# A nanobody against a Streptomyces sigma factor

How does a binder grip a surface that is oily in one place and charged in the next? This site, on a Sigma-70 family RNA polymerase sigma factor from Streptomyces, sets leucine, methionine and tyrosine beside lysine and arginine. A nanobody must cover the nonpolar patches without stranding the polar groups around them.

Target sequence: MDRGAGARREGDRQGRRGGSADDPGLDQLLVRAAEGDEQAFAELYDALAHTVLGLACRVVGDKAQAEEVTQDVMVEVWRTADRFRPARGAARNWVLTLAHRRAVDRVRSVTAGRVRELRAAVMEQERSFDTVAEEVEVREEQRAVFRCLTQLARELRLPLVLAYYEGLTYAEVAEALSMPTGTIKSRMRQGLRRLHDCMEAAS

Starting nanobody: QVQLVESGGGLVQSGDSLRLSCTASGRLIAILDMGWYRQAPGKRRELVADIKRDGSTNYADSVKGRFTISRDNTKDTVYLQMNSLKPEDTAVYYCNAYDPHLDEDYWGKGTQVTVSS

Backbone model:
């Protein structure tokens, strides 16, 4: 559980960037924005929007999507500024935490669209499943995996494709398919067991 | 349903080598992050080495340069080559498999390694 999931943050070389991280004005700008001061918000926007965009770009990997995330974040900052508590931390960190959450949400939304596309393809025919297989460089082992996957019932196959080809966790698969997490975990375990048995028999 | 079976433990002299094996059944290890842990009497279980699905490895400081983890996905087996063994390496060694998509760990029953001085 704690393997591979560890966070390695090494911010020690930041040097406290002389004005932005320690800008005494950012906390006050956010407090004033919470009171409806549009000029304070404009100043806050000018100070942080590029940093928010940089964070969003690193998370979503697409500049157009990151710009949309940045717009959404700054609107939410305006609407929820009254929730900021200066005693609990700097305005900069508060804004960037929100930015990170919305960038992650955006990645998940794009993934959900991909999930719907894959689900439709699996339900209709093997055609788009075959297209996914063609995107992978063809090797004998990969062909055997695809053959075994096609032998699974669709209810077992779809969760496996979403988890292991699209990178979803079981909870994300459950959300994407609007099913209980326990059902999804059970189907994934059963599917993996049958895939293993099929692969073992084929070798 | 996933079962992990360790082998290769035993009693050796300080400076000797051993190779541990862990074979999985019921699951292809190609989709799992694999690892070795150890627990000496009266101590907490600690990570020795892990090897992710992509082949990247991580080692505890106490074993770096002496131990090597590897995997053979065609045999569903992970190995731990232990060189230059020391008495402080004496422990029960456990194989671990982690599926990040199911968020599930699987553990073997362990194999005893004893290093005499």

All structures and binding effects here are computed estimates that no experiment has tested. Numbering runs sequentially along each chain, without an antibody scheme. Each design is compared with the baseline, the best so far.

## CDR3 and its partners in CDR1

What happens with P100→A/E104→S, both in the nanobody's CDR3? Predicted binding is greatly reduced, and the model finds no reliable pose. P100 only grazes target T169, but E104 forms salt bridges with target K185 and R189. Serine lacks that charge and alanine lacks proline's rigidity, so either could be responsible.

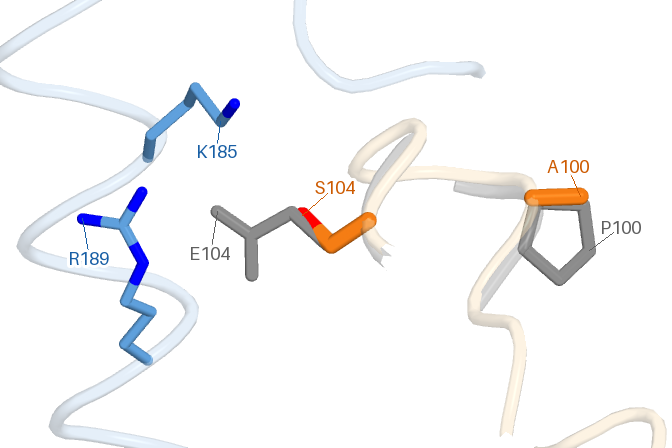
P100→A/E104→S overlaid near K185 and R189, with old side chains gray, new ones orange and target residues blue. These views use one predicted model apiece and draw its polar contacts as dashes; a bond that most other predictions lack is treated as absent in the text.

Does D33→Q/L102→I help? It scores far below the baseline, with no dependable placement. Binder D33 has no steady contact, while L102 lies against target K185 and M188 and hydrogen-bonds to K185 through its backbone. Isoleucine branches closer to the backbone and may fit poorly, though the substitutions are not separated.

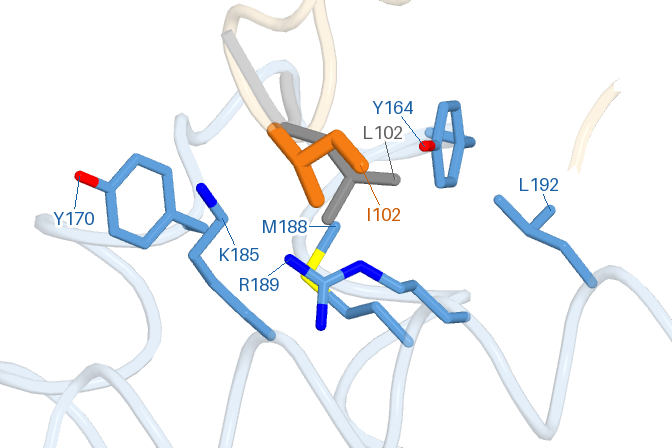
L102→I overlaid near target K185 and M188.

How about I31→L/H101→F? The calculation strongly disfavors it and cannot settle on a complex. In CDR1, I31 touches target Y164 and L192. In CDR3, H101 hydrogen-bonds to the backbone of target A163 and L168, which a phenylalanine ring cannot do.

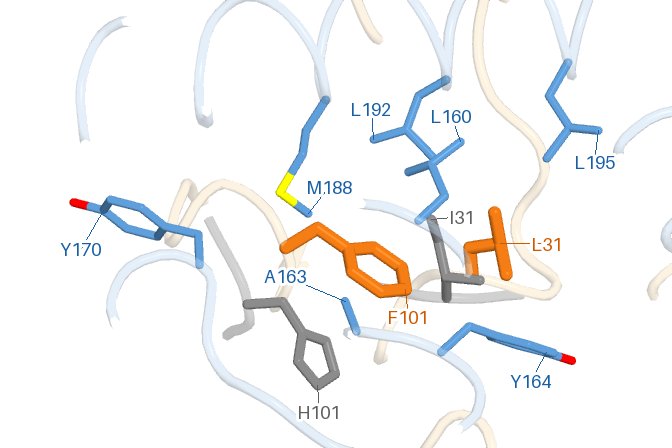
I31→L/H101→F near target A163, Y164 and L192.

Suppose two leucines turn polar, in L28→N/L102→Q? Binding is predicted to be badly impaired, and the pose becomes uncertain. Binder L28 rests against target H196 and M199, and L102 against K185 and M188. Amides are probably poor replacements beside those methionines.

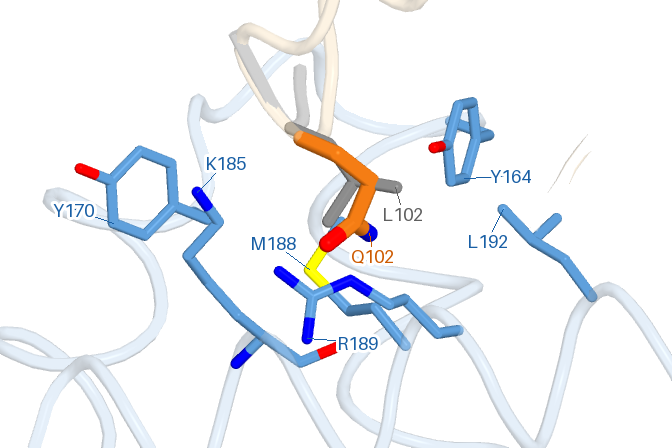
L102→Q overlaid near target K185 and M188.

## CDR1, CDR2 and their neighbors

What does I31→L/K52→T do? Predicted binding is improved, and this becomes the baseline. L31 keeps target Y164 but leaves L192, and position 52, in CDR2, has no steady contact before or after. The pose shifts: binder R53 gains a hydrogen bond to the backbone of Y164, while L102 loses its bond to K185. Neither substitution can claim the credit alone, but the result suggests that H101→F caused the earlier setback.

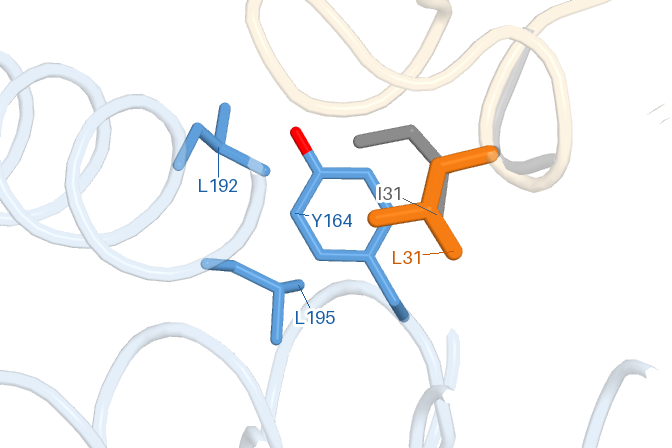
I31→L near target Y164, L192 and L195, with the old binder overlaid on the new pose.

And R27→V/Y98→Q? Predicted binding is essentially unchanged, so the baseline stays. Binder R27 leans on target L192, whereas valine just brushes H196 in a shifted pose. Neither residue at 98 makes steady contact. The arginine seems dispensable in this pairing.

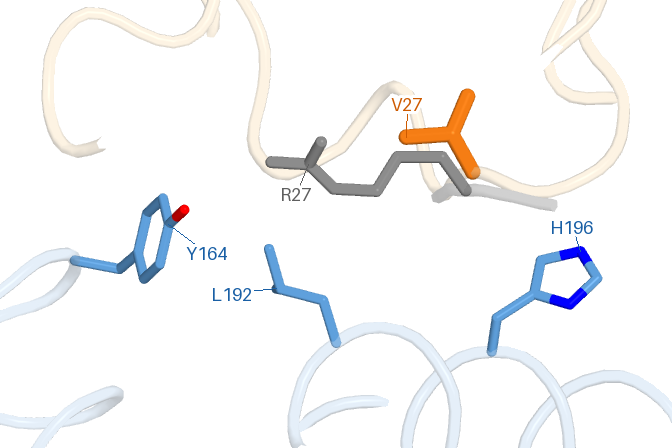
R27→V near target L192 and H196.

What if isoleucine returns, in L31→I/D103→N? The design is much less likely to bind, by the model, which cannot place it convincingly. Binder L31 contacts target Y164, and D103 only skims Y170. Since the starting design holds a pose with I31, the lost negative charge is a suspect, although the reversal may contribute.

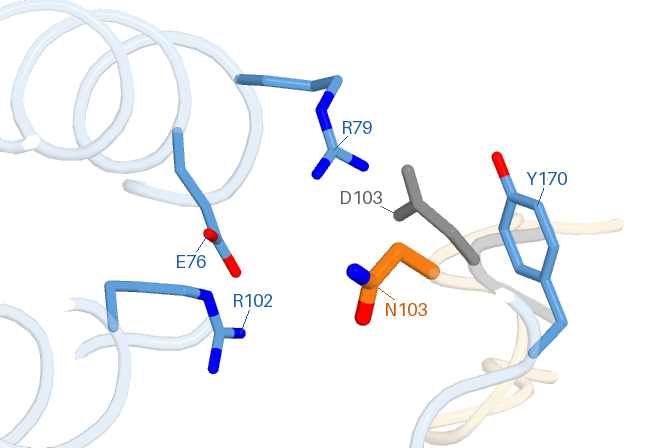
D103→N overlaid near target R79, R102 and Y170.

## The middle of CDR3

Where does D99→S/D105→E lead? It scores far lower and yields no trustworthy complex. Binder D99 both touches and hydrogen-bonds to target Y164, while D105 has no steady partner. A shorter, neutral serine may be unable to keep that bond.

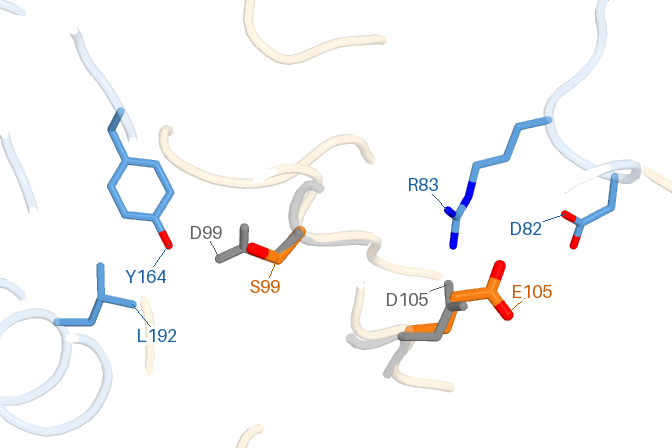
D99→S/D105→E overlaid near target R83 and Y164.

What about H101→I alone? It is predicted to impair binding. Isoleucine still meets target A163 and Y164 and reaches M188, but histidine's hydrogen bonds to A163 and L168 disappear, as does the backbone pairing with Y170. In the shifted pose, binder L102 leaves K185 and R53 approaches the like-charged target R108. Nonpolar contact apparently cannot replace the polar anchoring.

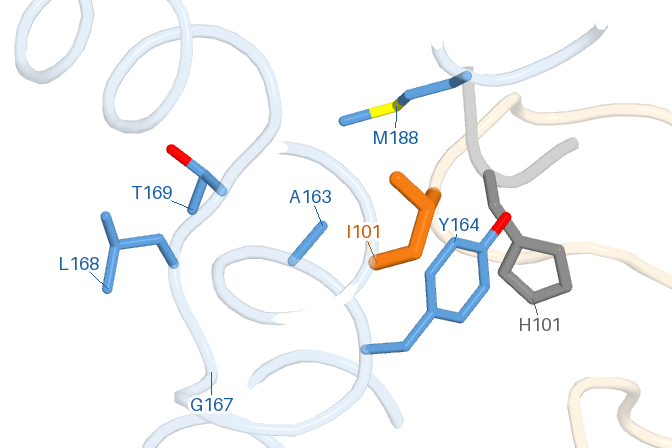
H101→I near target A163, Y164, L168 and M188.

Next door, what comes of L102→F? The calculation heavily disfavors it, leaving no credible pose. Leucine sits against target K185 and M188, where a broad, rigid ring may not fit. This substitution stands alone, and together with the isoleucine and glutamine designs it suggests that both shape and hydrophobicity matter here.

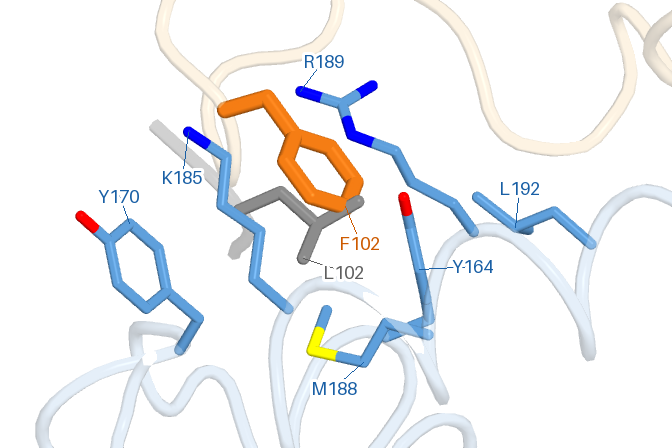
L102→F near target K185, M188 and L192.

## Around target Y164 and L192

What follows from moving a negative charge, in R27→E/D99→M? Predicted binding falls sharply, with no well-defined complex. The charge of binder R27, beside target L192, is reversed, and methionine cannot reproduce D99's hydrogen bond to Y164. That loss would also fit the serine result, though neither design isolates it.

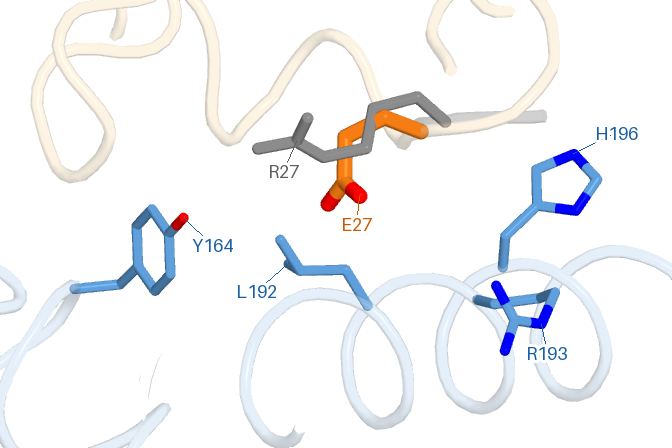
R27→E overlaid near target L192, R193 and H196.

How does L28→G/L31→H fare? It scores far below the baseline and has no convincing pose. Binder L28 now covers target L195, H196 and M199, and L31 meets Y164. Glycine removes one side chain and histidine makes the other more polar, probably undermining CDR1's hydrophobic footing.

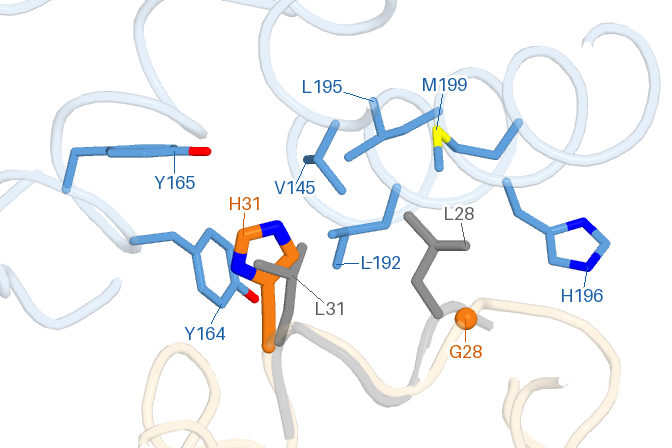
L28→G/L31→H overlaid near target Y164, L195 and M199.

What does R53→N change in CDR2? Predicted binding is greatly reduced, and the placement is unresolved. Arginine lies along target Y164 and hydrogen-bonds to its backbone. Asparagine can also donate hydrogen bonds, but it is uncharged and probably too short.

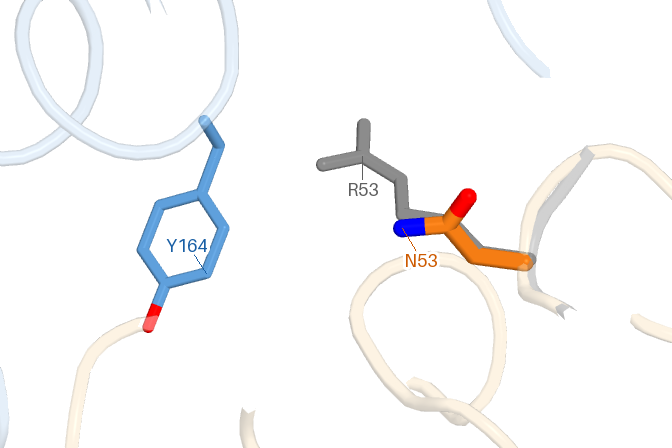
R53→N overlaid near target Y164.

What of G26→V/R27→K, at the edge of CDR1? By the model it is far less likely to bind, with no reliable pose. Binder G26 grazes target H196, and R27 touches L192. Lysine keeps the charge and valine was tolerated at 27, so suspicion falls on position 26, where the loop may need glycine's flexibility or small size.

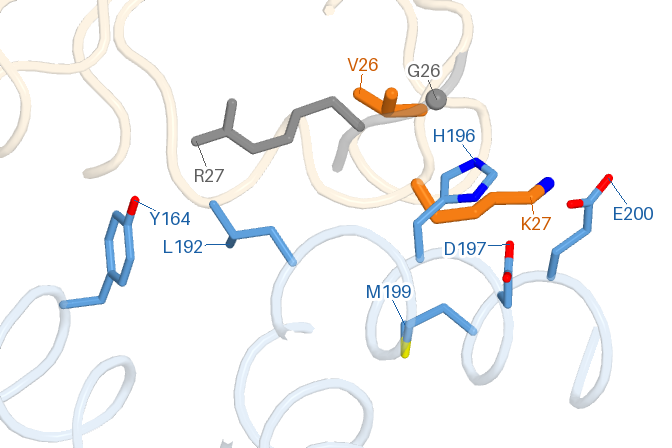
G26→V/R27→K overlaid near target L192, H196 and M199.

## The base and tip of CDR3

What is the effect of Y98→R/H101→W? It is predicted to impair binding severely. Position 98 still has no steady contact. Tryptophan spreads across target A163, Y164, Y170, I184 and M188 and keeps the hydrogen bond to L168, but loses those to A163 and Y170. As the pose moves, binder L31 reaches Y165, but L102 leaves M188, E104 loses its salt bridge to K185, and R53 nears target R108. The large ring may displace its neighbors, and the added positive charge may also hurt.

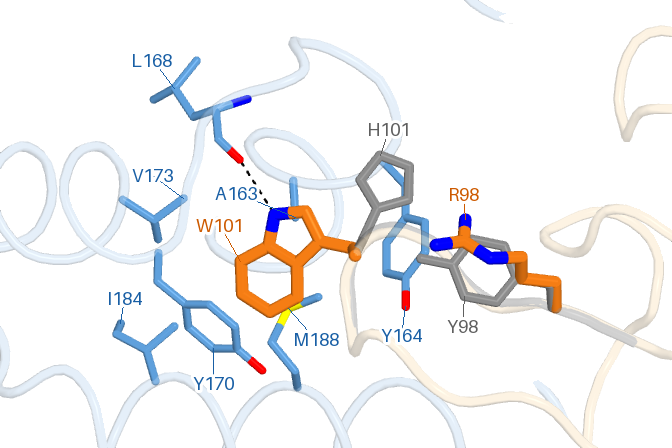
Y98→R/H101→W near target A163, Y164, Y170 and M188, with the old binder overlaid on the new pose.

And Y98→E on its own? It scores above the baseline and replaces it. Neither tyrosine nor glutamate contacts the target steadily, and the shifted pose even costs binder E104 its salt bridge to K185, so contacts do not explain the gain. Longer-range attraction to target arginines is one possibility, consistent with the glutamine and arginine designs.

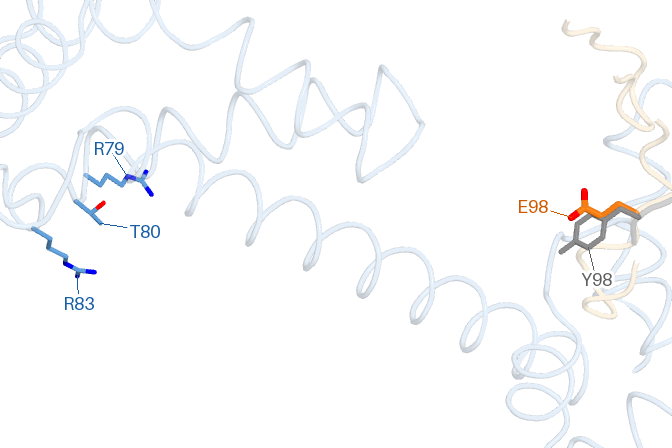
Y98→E with target R79, T80 and R83.

## What the target asks of a binder

The best design carries I31→L/K52→T/Y98→E. Its predicted binding is far better than the starting nanobody's, and its modeled interface is moderately confident.

Final nanobody: QVQLVESGGGLVQSGDSLRLSCTASGRLIALLDMGWYRQAPGKRRELVADITRDGSTNYADSVKGRFTISRDNTKDTVYLQMNSLKPEDTAVYYCNAEDPHLDEDYWGKGTQVTVSS

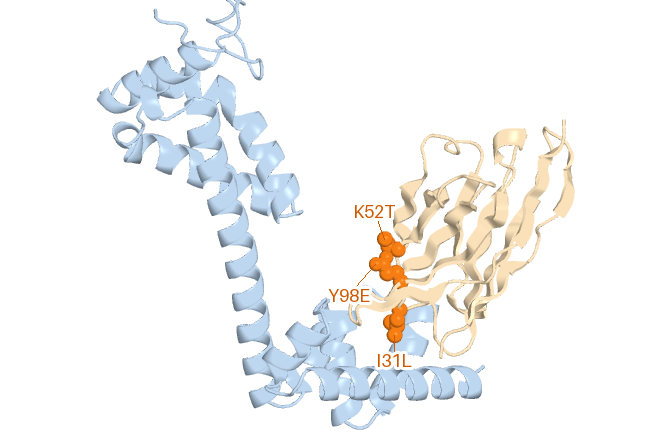
The final complex, with the target pale blue, the binder pale orange and side chains that differ from the start as orange spheres.

The predictions favor surrounding target Y164 with binder L31, R53, D99 and H101. Single substitutions support a long hydrogen-bond donor at 53, histidine at 101 to engage the target backbone, and leucine at 102 against K185 and M188. They also favor glutamate at 98, although it makes no steady contact.

Paired substitutions argue, less firmly, for leucine at 28 over target L195, H196 and M199, aspartate at 99, glycine at 26, and acids at 103 and 104, the latter bridging to R189. T52 is retained with its own contribution unknown, and position 27 appears to allow some variation.

The calculations warn against bulky rings at 101 or 102, trading hydrogen bonds for nonpolar contact, making the contact leucines polar, and stripping negative charge from CDR3.